Substitutions in a minibinder against a bacterial DUF1963 domain-containing protein

Target sequence: MTILPRVIRPFQRTAWIPLIKEGDNSVLSSKFGGTPWLAQDEQWPRCQHCGQPMPLFLQLNLNRLPEPVNETFGAGLLQLFYCTNTEPHCESECEAFFPFTQGKLVRVVEHDGCERSGEFPKNLQNFEPKWIVDWRGVSDYPGWEEGYASGIELSDAEWEQLTEAGFPRSGAKLAGWPLWIQGIEYPHCPICQSRMRLVFQLDSDDHVAYQFGDAGCGHITQCLIHHSQVAFAWACS

Starting binder sequence: ELSRNEIKYAEKAAEKIIKAIERGNFRQALNRLRRLERNDPRIARHVFRILKEYLEDRPDDEAIREIYEYLKEALD

Modelled complex:
Amino acid sequence: MTILPRVIRPFQRTAWIPLIKEGDNSVLSSKFGGTPWLAQDEQWPRCQHCGQPMPLFLQLNLNRLPEPVNETFGAGLLQLFYCTNTEPHCESECEAFFPFTQGKLVRVVEHDGCERSGEFPKNLQNFEPKWIVDWRGVSDYPGWEEGYASGIELSDAEWEQLTEAGFPRSGAKLAGWPLWIQGIEYPHCPICQSRMRLVFQLDSDDHVAYQFGDAGCGHITQCLIHHSQVAFAWACS
Amino acid sequence: ELSRNEIKYAEKAAEKIIKAIERGNFRQALNRLRRLERNDPRIARHVFRILKEYLEDRPDDEAIREIYEYLKEALD
Repeated sequence: MTILPRVIRPFQRTAWIPLIKEGDNSVLSSKFGGTPWLAQDEQWPRCQHCGQPMPLFLQLNLNRLPEPVNETFGAGLLQLFYCTNTEPHCESECEAFFPFTQGKLVRVVEHDGCERSGEFPKNLQNFEPKWIVDWRGVSDYPGWEEGYASGIELSDAEWEQLTEAGFPRSGAKLAGWPLWIQGIEYPHCPICQSRMRLVFQLDSDDHVAYQFGDAGCGHITQCLIHHSQVAFAWACS
Repeated sequence: ELSRNEIKYAEKAAEKIIKAIERGNFRQALNRLRRLERNDPRIARHVFRILKEYLEDRPDDEAIREIYEYLKEALD
């Protein structure tokens, strides 16, 4: 068992690991893939670049989060739709790996509590649904990027020790510390210009059978003040 | 103007990019520079100055010259 440097202890955050079951429980549940909640008469979201329907990657019911973070991210359903079309290659052409670009839709919707099912689009290549039944809290710690940016006084060897211990945690997680691949990439809120905070980390082939580039890692972030302002971006090596 | 902590981060980020260049991972180095510039232009300018100085006296390698010209253009 690796002993962590004492200096890092005040920077502990809880990350919440989703516990899943196969299948699609409810249009109001938190889930990977499957059927999103859609407003009455809303059409399934389409990529603005190619016009094809976009599969749901994540729906997160912000009203049903673990108690310590409940209401932290506001209320409603956070949804990520991401274009997987390869002809045209919308990901590259829209630069969908950057925040606020086309080729995806990331949003928070206010639902009315009605369990409405939209019709699945005929051409949609969707993912096998997995609904999130619960969360497991685990300790998380920042990497060298956040460490140096925050003035945490660890040596390079001590940062390497944290990395070898598995921090920041990889894989899908709610909250915690982002696992940055290409350096710190917090977007800024379009309304107030404040740095946006991590909501959810979405890793390649972790619950969603999709590779963000070469085993990349994506991050959904949100403005602390304007909870409807959310962004999605990802990076790989 | 960068804070002391921002300078520390920029210096470490530059070190990681230099290591990528030294290993011949020039595409990776350019990608990191472009993402940094898009995400945080203030920190990016500091990283670019560090890298431009580091590369100024290096051998005339085509890939290194491409990175150097990118840095030059980005800094005006």

All structures and binding effects described here were computed, not measured.

1. The short version for Y9H, K16H and N39D: likely far worse binding. The mutant could not be placed reliably on the target. In the incumbent (the best design so far), binder Y9 lay against the target's W144, E145, Y148, A149 and I184, and hydrogen-bonded to the I184 backbone. Binder K16 rested on target W144, and N39 hydrogen-bonded to target E185. Histidine may fill the tyrosine's site poorly, and aspartate could repel E185.

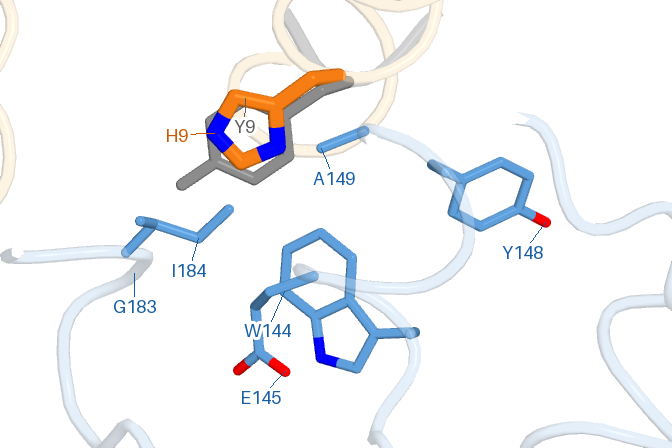
Y9H laid onto the earlier pose near target W144, Y148 and I184, with the old side chain gray, the new one orange and target residues blue. These views use one predicted model apiece and draw its polar contacts as dashes; a bond that most other predictions lack is treated as absent in the text.

2. When N5V, Y9F and R38Y were introduced into the incumbent, predicted binding declined. No dependable complex emerged. Binder N5 had only grazed the target, while R38 had leaned on target F98. Phenylalanine keeps the ring of Y9 but lacks its hydroxyl, so a lost bond to the target's I184 backbone was one possible cause.

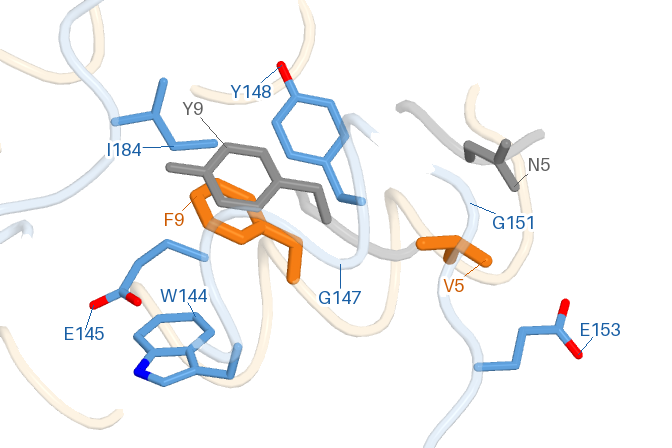
Y9F and N5V with target W144, Y148, G151 and I184.

3. Modelled with the target, the K8Q, R35Q, R38K and N39Y mutant seemed a far weaker binder. Its position was uncertain. The substitutions removed the charges behind two salt bridges, binder K8 to target E153 and binder R35 to target E185, and replaced N39, another partner of E185. Together, those losses may have been too much.

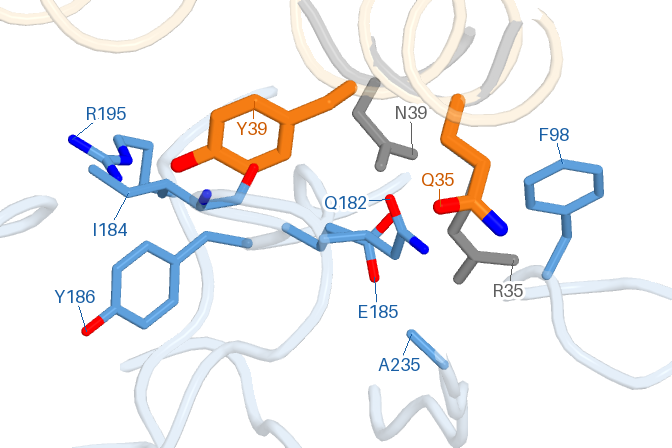
R35Q and N39Y laid onto the earlier pose near target F98, Q182 and E185.

4. Carrying A13L and R35Q, the binder was predicted to bind about as well as the incumbent. Binder L13 brushed target W144, as alanine had, plus Q182 and G183. Binder Q35 gave up arginine's salt bridge and its hydrogen bond to the target's W234 backbone, but stayed against F98 and hydrogen-bonded to E185. A neutral polar residue apparently sufficed here, so R35Q alone probably did not explain the previous result.

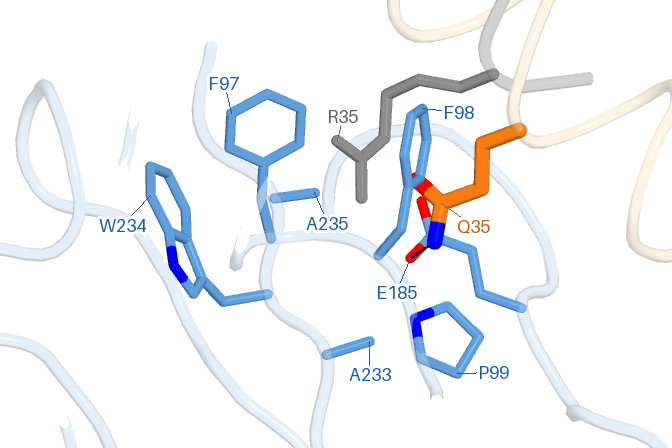
R35Q with target F98, E185 and W234.

5. Think of Y9N with K12W as a large predicted downgrade. The model gave no trustworthy arrangement. Binder K12 had laid its chain along target W144 and Y148 and paired its charge with D156. Tryptophan cannot form that salt bridge, and asparagine at position 9 offers much less surface than tyrosine.

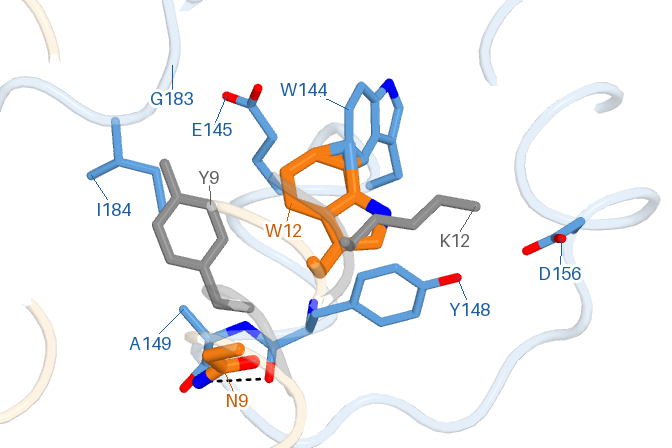
Y9N and K12W with target W144, Y148, D156 and I184.

6. For Y9K and Q28Y, the short version was much worse predicted binding. Again the binding mode was unresolved. Binder Q28 had made only glancing contact with target S237, which left Y9K the likelier culprit: a flexible, charged lysine is a poor stand-in for a ring nestled among aromatic and aliphatic groups.

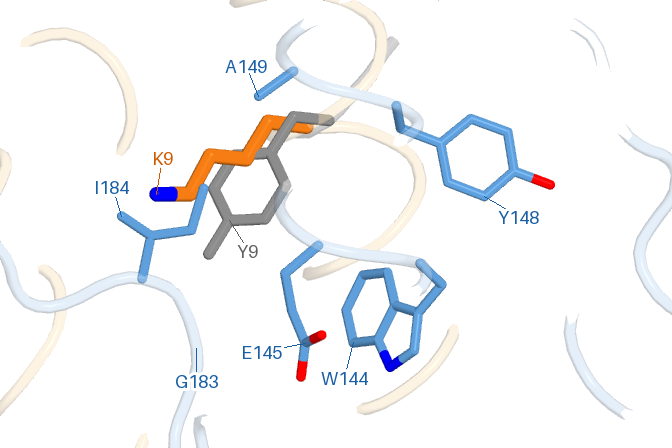
Y9K laid onto the earlier pose near target W144, Y148 and I184.

7. When Y9Q and R35Y went into the incumbent, computed binding fell sharply. There was no credible complex to inspect. The binder lost both its ring beside target W144 and Y148 and its positive charge beside target E185, and the two effects could not be separated.

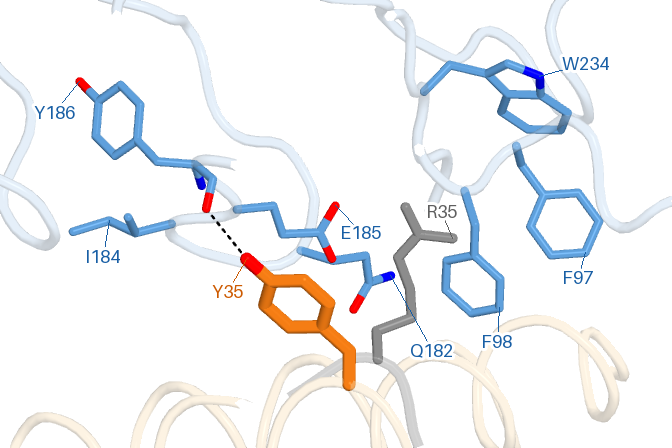
R35Y with target F98, E185 and W234.

8. The K12R and N39D mutant looked like a far weaker binder in the model. It found no well-defined placement. Binder D39 would put a negative charge where asparagine had hydrogen-bonded to target E185, as in the first mutant. Arginine kept the charge at binder position 12, though its broader tip may have fitted differently against target W144 and Y148.

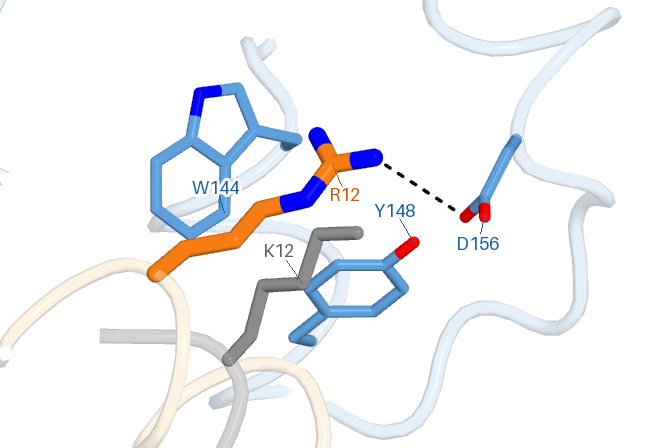
K12R with target W144, Y148 and D156.

9. With N5D, K8R and K12R, the design was probably a weaker binder than the incumbent. Its docking was unreliable. Both arginines could in principle have kept the salt bridges to target E153 and D156, so the old contacts offered no clear explanation. Side-chain shape, or a new acid near that acidic patch, may have mattered.

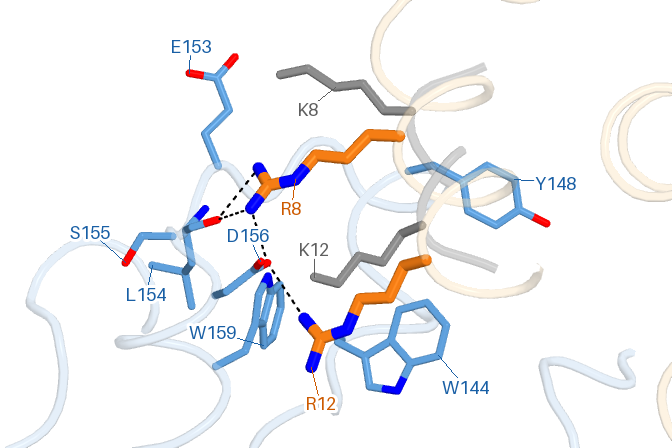
K12R and K8R with target W144, Y148, E153 and D156.

10. Think of S3T with R38Y as a predicted upgrade. Binder position 3 made no lasting target contact as either residue. Binder Y38 kept arginine's contact with target F98 and added P99, and aromatic rings generally sit well against phenylalanine and proline. That made R38Y the likelier contributor, although it was not tested alone. Both substitutions were carried forward.

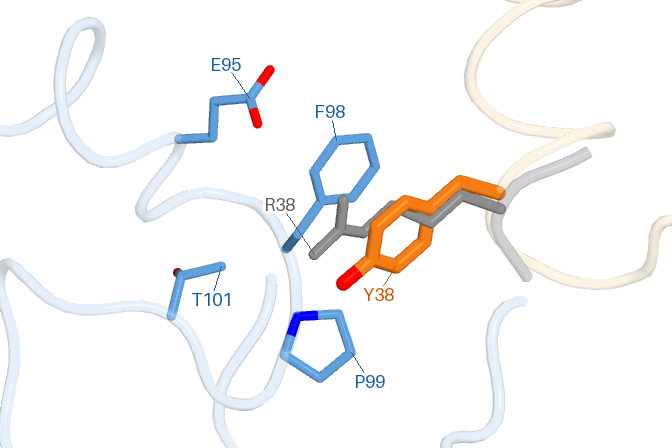
R38Y with target F98 and P99.

11. In short, N5G with R32S likely left binding unchanged. Binder G5 loosened asparagine's contact with target A149, while S32 hydrogen-bonded to target Q182, which arginine had only skimmed in the incumbent. Elsewhere, binder R34 gained a salt bridge to target E95, but Y9 lost contact with target Y148. Gains and losses may have cancelled, and the incumbent stayed.

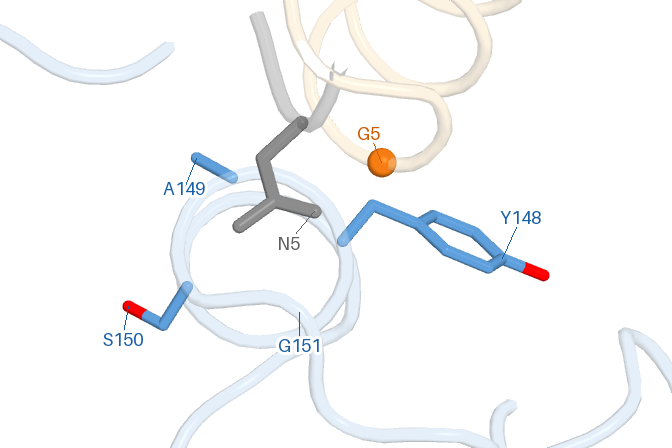
N5G with target Y148, A149, S150 and G151.

12. Once Y9H, Q28H and Y38I were introduced, predicted binding dropped steeply. The complex could not be modelled with confidence. The binder lost two tyrosines, one beside target W144 and Y148 and one on F98 and P99. Every mutant replacing Y9 had fared worse, though always with other substitutions present.

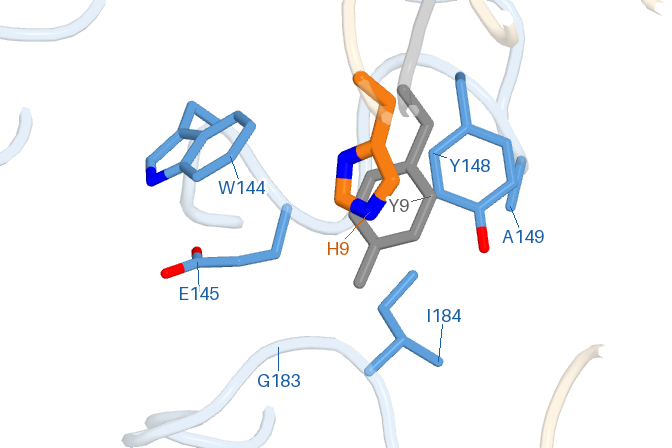
Y9H with target W144, Y148 and I184.

13. Modelled in complex, the N5G, A13L and R35K mutant seemed a stronger binder. Binder K35 kept the salt bridge to target E185, the W234 backbone bond and the F98 contact. It left Q182 and A235 but reached F97, touching it and bonding to its backbone. Binder G5 and L13 made only light contacts, while Q28 and R34 gained bonds to target S237 and E95. The slimmer lysine may have suited this spot, but its effect was not isolated. All three were kept.

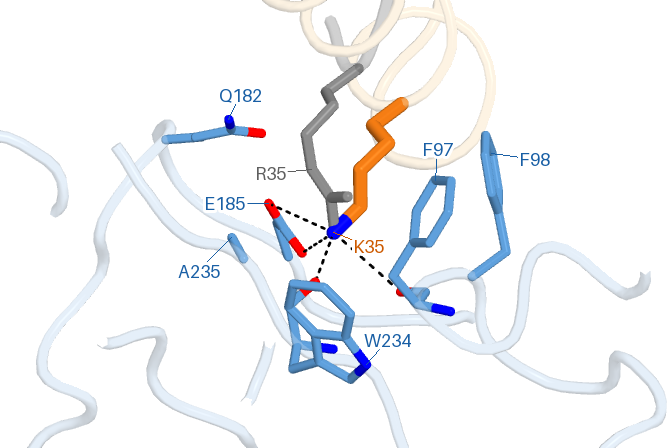
R35K with target F97, F98, E185 and W234.

14. Carrying G5F, K16L, R34Y and Y38H, the binder was probably weaker than the incumbent. Binder F5 gained contact with target Y148, G151 and E153, and L16 stayed on W144. However, binder Y34 traded the salt bridge with target E95 for a hydrogen bond, and H38 kept F98 but lost tyrosine's contact and backbone bond with P99. The added hydrophobic surface apparently did not compensate.

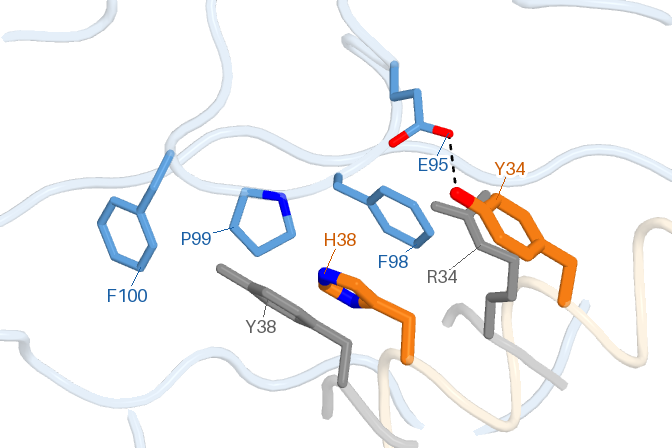
R34Y and Y38H with target E95, F98 and P99.

15. Think of A20L with Q28T as neutral for predicted binding. Neither alanine nor leucine at binder position 20 engaged the target consistently. The shorter T28 lost glutamine's hydrogen bond to the target's S237 backbone, suggesting that this bond was dispensable. The incumbent remained.

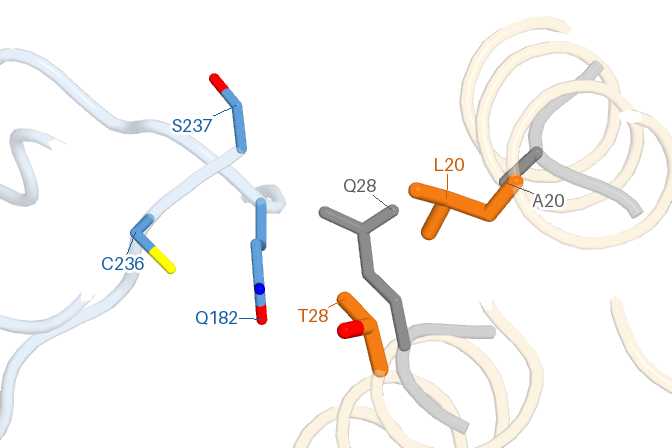
Q28T and A20L with target Q182, C236 and S237.

16. The short version for A20L, N25K, Q28T and R32S: likely better binding. In the binder's loop, N25 had made no stable contact, whereas K25 formed a salt bridge with target D214 and bonded to the S237 backbone. Binder L20 and T28 touched lightly, S32 kept arginine's contact with target Q182, and K16 gained a bond to the target's I181 backbone. Since A20L with Q28T had been neutral, N25K, R32S or their combination with that pair probably made the difference. All four were carried forward.

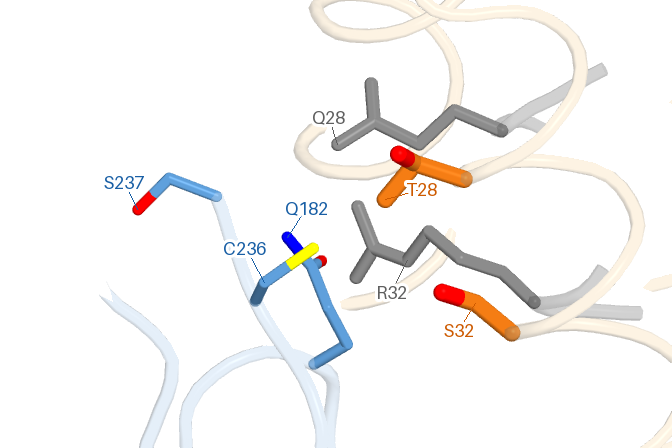
Q28T and R32S with target Q182, C236 and S237.

17. When K25H and Y38L were introduced, predicted binding held about steady. Binder H25 lost both of lysine's bonds, while L38 rested on target P99 as tyrosine had. Binder K35 regained its bond to the target's F97 backbone, and N39 reached target Y186. Either these gains offset the loss or the D214 salt bridge was not essential. The incumbent was retained.

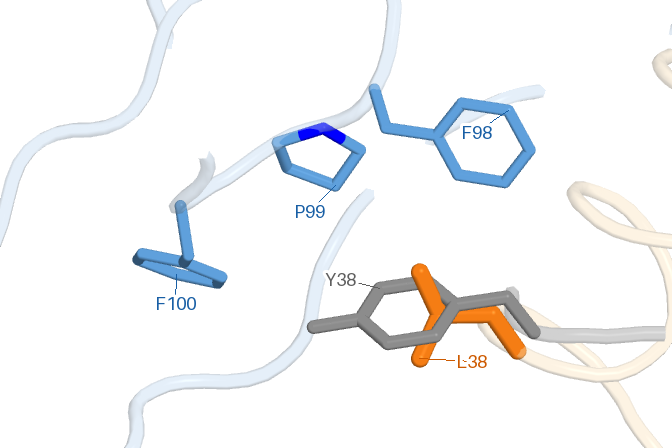
Y38L with target F98, P99 and F100.

The best design overall was mutant 16, which carried S3T, N5G, A13L, A20L, N25K, Q28T, R32S, R35K and R38Y. It was predicted to bind far better than the start, with a confidently modelled interface.

Final binder sequence: ELTRGEIKYAEKLAEKIIKLIERGKFRTALNSLRKLEYNDPRIARHVFRILKEYLEDRPDDEAIREIYEYLKEALD

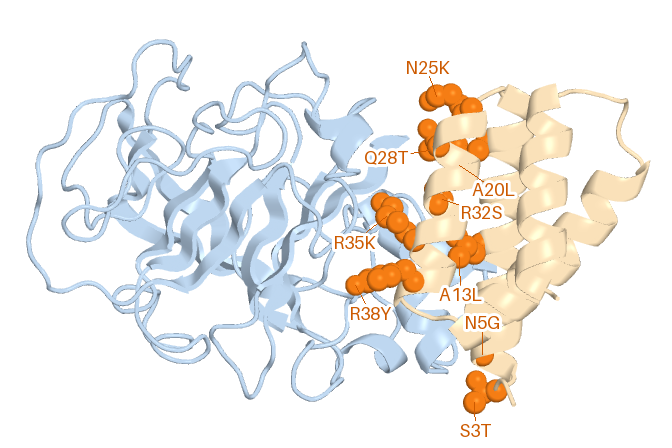
The final complex, with the target pale blue, the binder pale orange and side chains that differ from the start as orange spheres.

The predictions favored a binder that covered two aromatic patches and met the nearby acids with positive charges. On the first helix, that meant tyrosine at position 9, lying against target W144, Y148 and I184 and bonding to the I184 backbone, supported by lysines at 8, 12 and 16. On the second, they favored lysine at 35 between target F97, F98 and E185, arginine at 34 for target E95, neutral asparagine at 39, and tyrosine or leucine at 38 against target P99. Lysine at 25 reached target D214 but seemed replaceable, and positions 5, 20, 28 and 32 tolerated change.

The predictions argued against replacing Y9, placing an acid at 39 beside target E185, swapping K12 for arginine or tryptophan, and stripping several charged contacts at once. Each of these warnings rests on mutants with more than one substitution.